Tuning a nanobody against a Holliday junction resolvase

The target is a Holliday junction resolvase, a type of enzyme that cuts four-way DNA junctions, and the sequence here may be one domain of it. The site of interest is a set of largely hydrophobic strand residues and the loops beside them.

Target sequence: MKTKYKGYRVERKIKQNLEREGWIVVRAGGSFGKADLVCIKKGVCVFFQVKSTRKDKIYYKGYMGKMLEGFPFYVVVDFGYGDIEVFEPANVLEKGKGENFEEFIRKFC

Starting nanobody, 115 residues: QVQLQESGGGLVQAGGSLRLSCAVSGITVSTSTLYWYRQAPGKQRELVAIILTNGFTIYADSAKGRFTISRDNTKNTVYLQMDNLKPEDTAVYYCNAYADGREYWGQGTQVTVSS

Structure prediction before any mutation:
């Protein structure tokens, strides 16, 4: 399976969910290539790396910092079937151990 | 009282340049997130550019490569440098800020680009 195409589709889904909740979402690039998305709401900025898996866990090998360019960095994992969770970076990201994505993005009201 | 006052709009020929200014009082631009938006007649207001508190800049696709947002902390002012202007850039341009949990808007400045 080509993870590039799957990641792009999941990335778009995450972007659309954020935009529906009032976030400005831009694809990261250049010096921010460690993240997939730059997300801004009410002057708050967060970075997301987006992952997806059909398994109960991901062995995450990306950027491990909690901050990128002075703003929070999180990993968002789509485990399928509507289960999207937010994590601080860690070596293993387990289904059920993250914060619910919809709850996470709504707390910035 | 927080005030945002835009200036620098006007009539310009296609291919030309303008620099918009947003003079800010009541809040500090270096610790605020500042936005430029625009609204063309009959259209929804749309994002043009953002400058974050750390100085990082973000651009809408329509502005990328042609517009530059910047700030001068000593003058407490945010700028939008607009180069290679096109008739579709014709709009009222608004400065917008978030500070202390509140949103502030300027009254806007008209930019008209003729062919």

Numbering runs sequentially along each chain and follows no antibody scheme. On the target, the strands contribute I24, V26, R27, V38, I40, V44, C45 and F47, and the loops contribute F32, K42, G43, E69 and F71. All structures and binding effects described here are computed, and none has been tested by experiment.

In the starting nanobody, T33 and Y35 of CDR1 hydrogen-bond to the backbone of target G43. Binder Y35, L47 and I50 gather around target I24. CDR2 residues L52, N54, F56 and I58 cover much of the remaining hydrophobic surface, while Y98 of CDR3 rests on target K42. Each mutant is compared with the reference, meaning the best design so far, which is initially this nanobody.

Binder E103, in CDR3, has no lasting contact with the target. What happens when E103D keeps its charge but shortens the side chain?

Result: The mutant ranks worse, and the reference stays. It has no reliably modeled binding pose, and the original contacts offer no explanation.

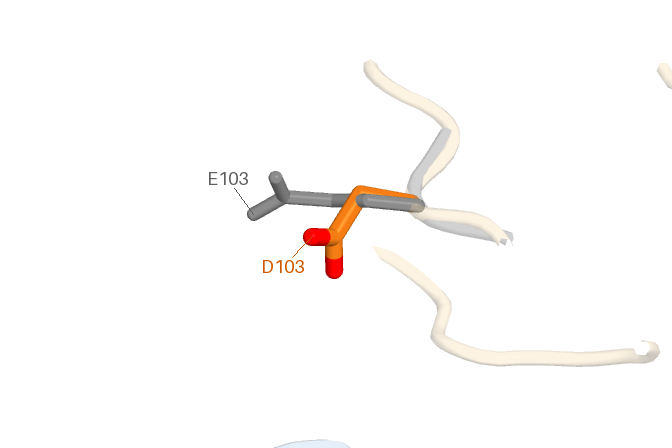
E103D laid onto the reference pose, with the old side chain gray and the new one orange; target residues, blue in these close-ups, are too distant to be drawn. These views use one predicted model apiece and draw its polar contacts as dashes; the text counts only contacts that most of the models share.

Binder F56, in CDR2, lies against target F32. How does F56L, which trades the aromatic ring for a smaller, branched hydrocarbon, affect the design?

Result: The calculation strongly favors it, and F56L becomes the reference. L56 still meets target F32 and also reaches E69 and F71, while binder L47 and I50 lose contact with target I24. Leucine probably fits between the two target phenylalanines more easily than a rigid ring does.

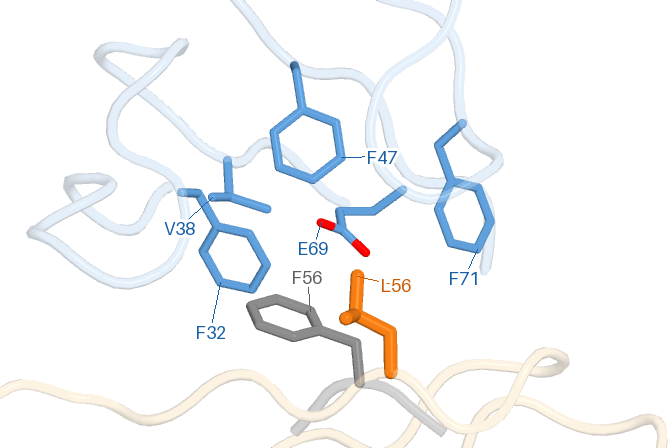
F56L with target F32, V38, F47, E69 and F71.

Binder T33, in CDR1, sits against target G43 and hydrogen-bonds to its backbone. What does a longer, negatively charged side chain do here, in T33E?

Result: The predicted effect is positive, so the reference now carries T33E/F56L. E33 keeps the hydrogen bond, though not the close packing. Binder Y35 gives up its bond to target G43 and settles against K42, binder N96 gains a hydrogen bond to K42, and binder Y98 extends to G43. Binder I50 loses contact with target I40. An acid may suit the surroundings of the positive K42, although E33 forms no salt bridge with it, and the gain may come from the rearranged neighbors.

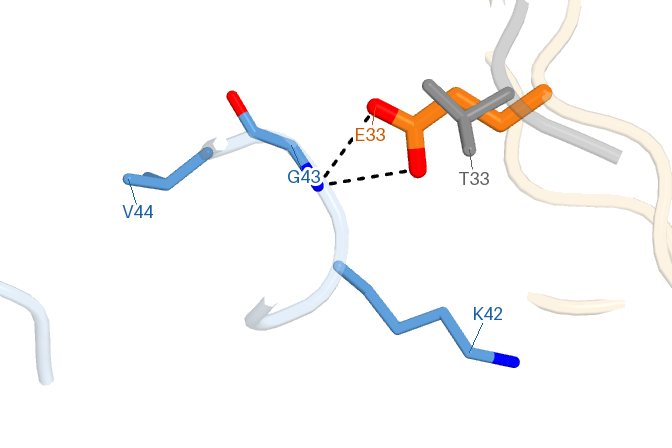
T33E with target K42, G43 and V44.

Binder Y98, in CDR3, now covers target K42 and G43. How does flexible, nonpolar methionine compare, in Y98M?

Result: The mutation is computed to be highly unfavorable and is dropped. M98 touches target K42 but no longer G43. A flat ring probably covers the lysine chain and adjacent backbone better than a narrow side chain can.

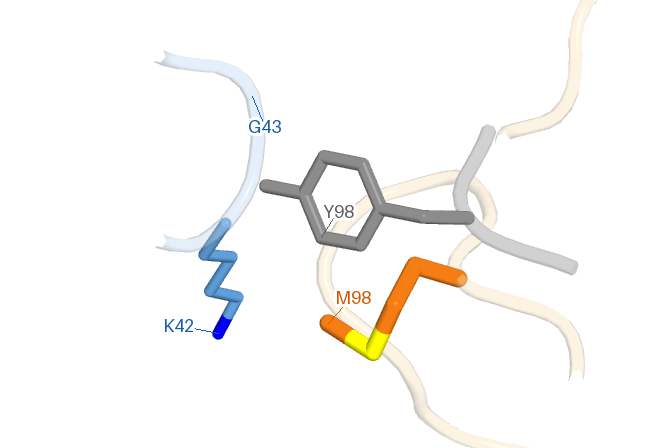
Y98M with target K42 and G43.

Binder I50, in CDR2, only grazes target I24 and I40. What follows when I50Y puts a large aromatic side chain there?

Result: This mutant ranks far worse, so I50 stays. The model cannot place the nanobody with confidence. One possibility is that the space, although loosely filled, is too small for tyrosine.

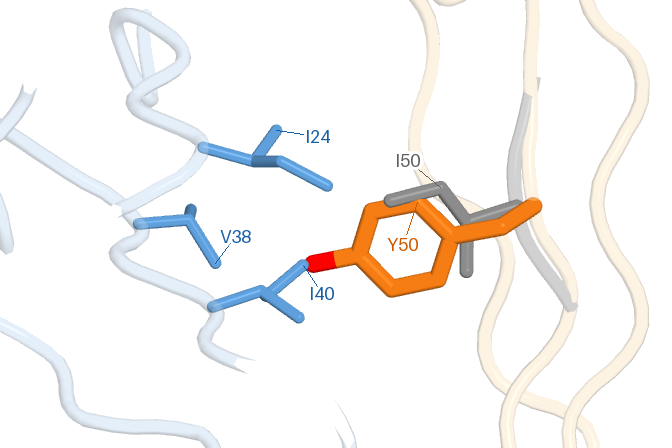
I50Y laid onto the reference pose, with target I24, V38 and I40.

Binder L56 contacts target F32, E69 and F71. What is the effect of L56T, which makes it shorter and more polar?

Result: The calculation disfavors it, and leucine is kept. T56 retains both target phenylalanines but loses E69. Since leucine also outranks phenylalanine, the position seems to suit a medium-sized hydrophobic side chain, and simply shrinking it is not enough.

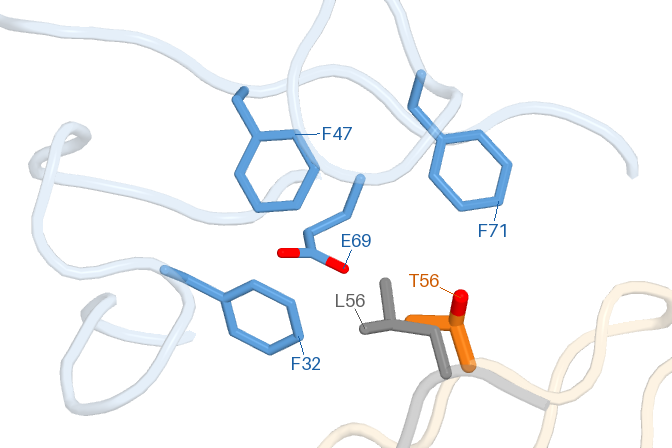
L56T with target F32, F47, E69 and F71.

Binder Y35, in CDR1, leans on target I24 and K42. How does the design respond to Y35R, with its long, positively charged side chain?

Result: The predicted effect is strongly negative, leaving the reference unchanged. R35 hardly reaches target I24. Binder E33 loses its bond to target G43, binder N96 loses its bond to target K42, and a salt bridge that binder E103 makes with K42 in the current reference also disappears. Losing the ring probably unsettles this region, and charge repulsion from the lysine may add to the cost.

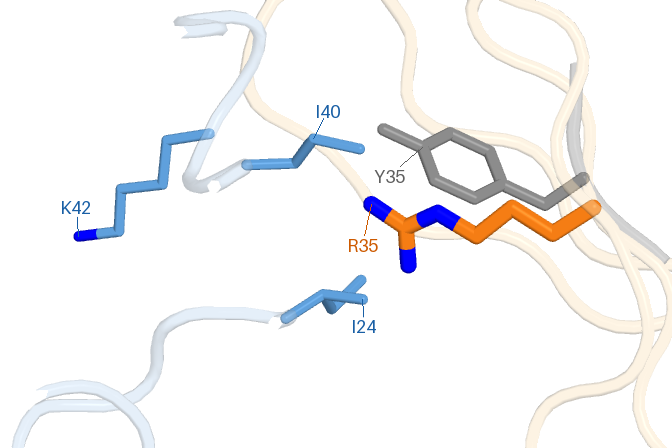
Y35R with target I24, I40 and K42.

Binder E33 hydrogen-bonds to the backbone of target G43. What comes of reversing its charge with E33R?

Result: The mutation is heavily disfavored by the calculation and is not kept. No dependable pose emerges. A bulky positive group near target K42 is a plausible cause, but there are no trustworthy contacts to confirm it.

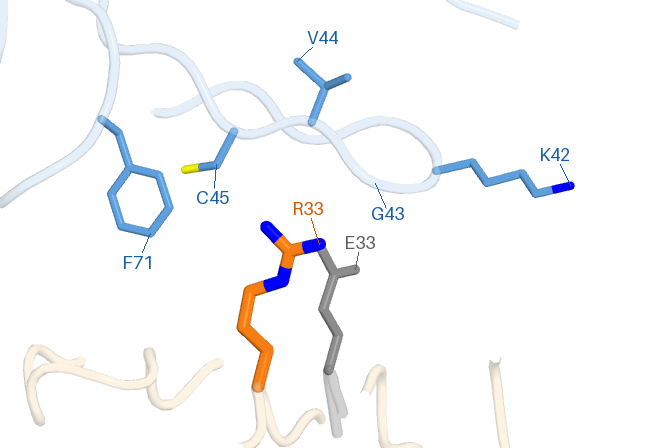
E33R with target K42, G43, V44, C45 and F71.

Y35H replaces the binder tyrosine lying on target I24 and K42 with a smaller, more polar ring. How does histidine fare?

Result: It ranks worse, though the drop is smaller than with arginine, and tyrosine stays. H35 just brushes target I24, and binder N96 loses its hydrogen bond to target K42. The smaller ring may preserve part of the shape without spanning both target residues.

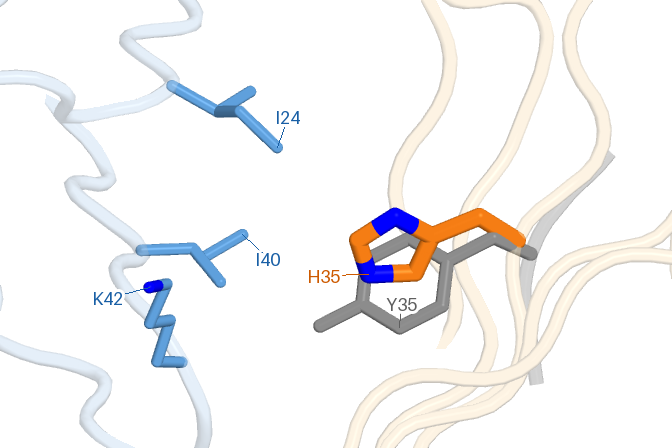
Y35H with target I24, I40 and K42.

E33N turns the binder glutamate bonded to target G43 into a shorter, neutral amide. What does that do to the interface?

Result: The change is computed to be very unfavorable, and E33 remains. N33 makes only slight contact with target G43. Binder Y35 and N96 let go of target K42, and binder I58 leaves target I40. Polarity alone seems insufficient. Glutamate's reach, its charge or both may matter, since this mutation changes the two together.

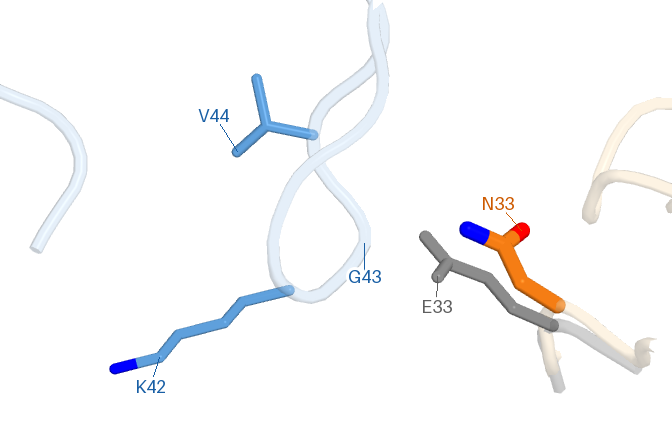
E33N with target K42, G43 and V44.

Glutamine is uncharged and can form hydrogen bonds. How does it behave in Y35Q, replacing the binder ring against target I24 and K42?

Result: The mutant ranks far below the reference and is set aside. Q35 scarcely touches target I24. Binder I50 regains target I40, but the hydrogen bonds from binder E33 to target G43 and from binder N96 to target K42 are lost. That a neutral residue also does poorly suggests the missing ring matters regardless of charge.

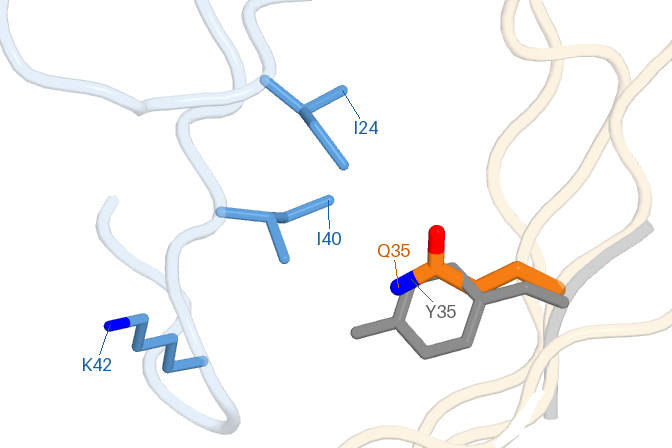
Y35Q with target I24, I40 and K42.

Y98Q puts the same amide in CDR3, in place of the binder tyrosine covering target K42 and G43. What is the effect here?

Result: The calculation strongly disfavors the swap, so Y98 stays. Q98 has no persistent target contact. Binder E33 moves against target G43, but binder Y35 and N96 lose target K42, and binder N54 loses its hydrogen bond to the backbone of target E69. The tyrosine may steady the interface beyond its own contacts.

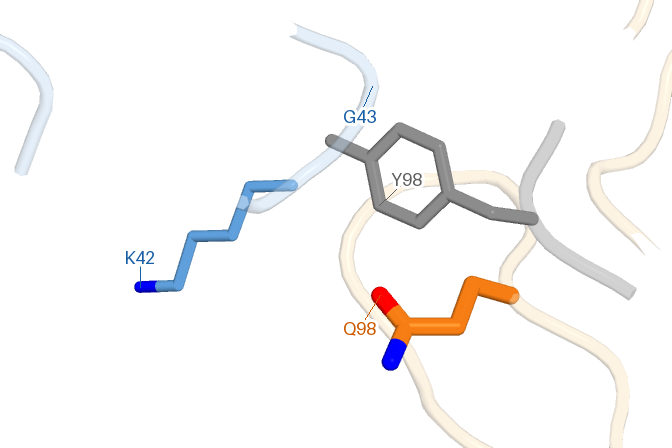
Y98Q with target K42 and G43.

Y98H keeps an aromatic ring at the binder position facing target K42 and G43, but a smaller one. How does it compare?

Result: The predicted effect is sharply negative, and the reference holds. H98 does not stay in contact with the target, and binder Y35, N96 and E103 all lose their interactions with target K42. Aromaticity alone is apparently not enough, and tyrosine's size or hydroxyl may be needed.

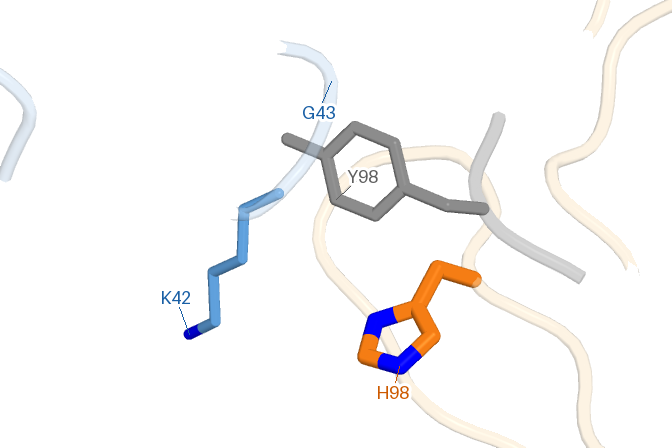
Y98H with target K42 and G43.

Threonine has a hydroxyl on a short, branched side chain. What happens when Y98T substitutes it for the binder tyrosine on target K42 and G43?

Result: The mutant ranks much worse and is discarded. T98 makes no stable target contact, and binder Y35, N96 and E103 again release target K42. A new hydrogen bond from framework K64 of the binder to the backbone of target A28 does not compensate. Threonine is probably too short to cover the loop.

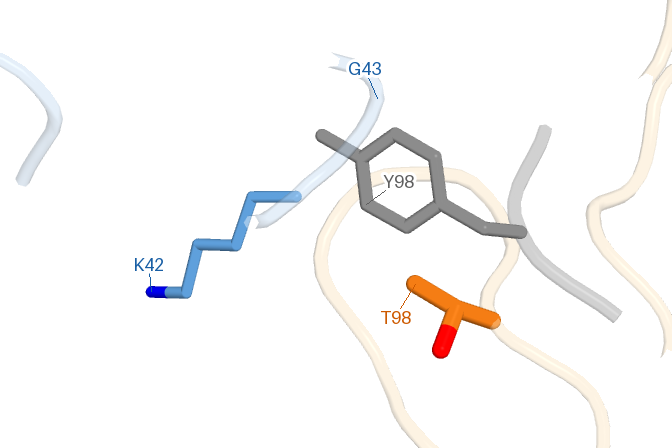
Y98T with target K42 and G43.

Binder L52, in CDR2, nestles against target C45 and F71. What does small, polar serine do there, in L52S?

Result: This mutation is computed to be strongly unfavorable, so leucine is retained. S52 keeps target F71 but loses C45, while binder I50 picks up target I40. Serine probably leaves a gap over the nonpolar surface that leucine fills.

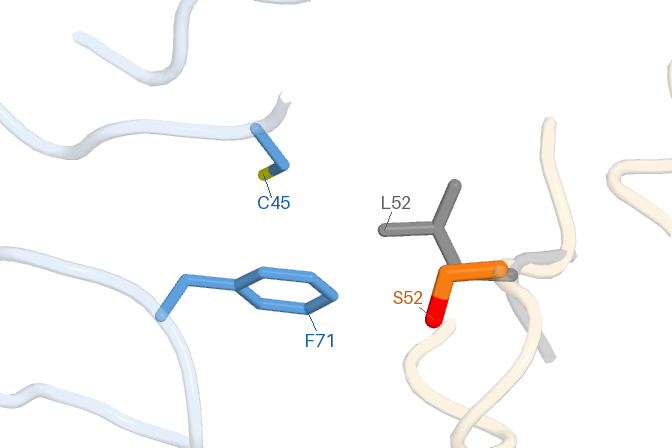
L52S with target C45 and F71.

Binder Y35 lies on hydrophobic I24 and positive K42 of the target. How does a negative charge fare between them, in Y35E?

Result: The calculation disfavors it by a wide margin, and the reference is unchanged. The binding pose is too uncertain to interpret. Any attraction to the lysine probably cannot repay the loss of the ring and the cost of placing a charge beside isoleucine.

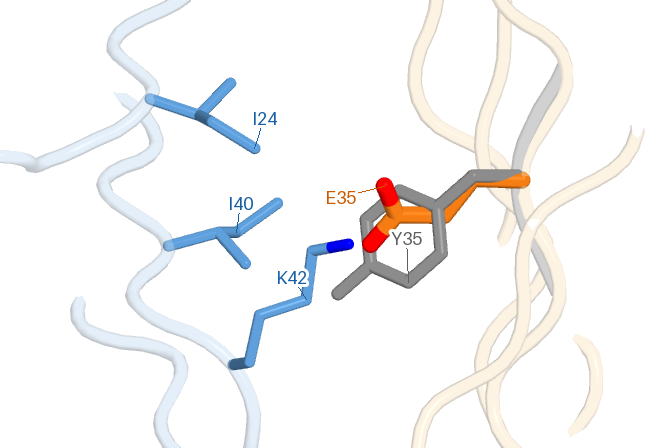
Y35E laid onto the reference pose, with target I24, I40 and K42.

The best design overall is T33E/F56L, which ranks far better than the starting nanobody and has a confidently predicted interface.

Final sequence: QVQLQESGGGLVQAGGSLRLSCAVSGITVSTSELYWYRQAPGKQRELVAIILTNGLTIYADSAKGRFTISRDNTKNTVYLQMDNLKPEDTAVYYCNAYADGREYWGQGTQVTVSS

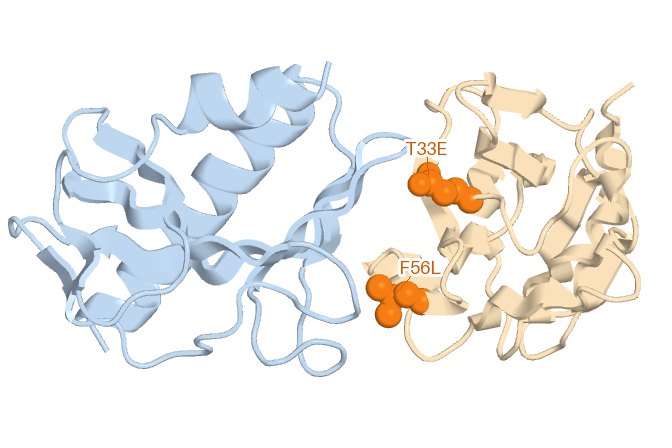
The final complex, with the target pale blue, the binder pale orange and the side chains that differ from the start shown as orange spheres.

The predictions favor a binder that holds two parts of this target. On the hydrophobic surface, they favor aliphatic side chains in CDR2: L52 against target C45 and F71, and L56 against target F32, E69 and F71. Binder I58 covers target V26, F32, V38 and I40, while binder N54 and K64 hydrogen-bond to the backbones of target E69 and R27, respectively, though these positions were not varied.

At the target's K42 and G43 loop, the predictions favor glutamate at binder position 33 and tyrosines at 35 and 98. E33 bonds to the backbone, and the rings lie against target K42, which also takes a hydrogen bond from binder N96 and a salt bridge from binder E103.

The calculations argue against replacing either tyrosine, even with histidine, and against arginine or asparagine at binder position 33. They also disfavor small polar residues at 52 and 56, aromatic bulk at 50 and 56, and, in the starting design at least, shortening E103.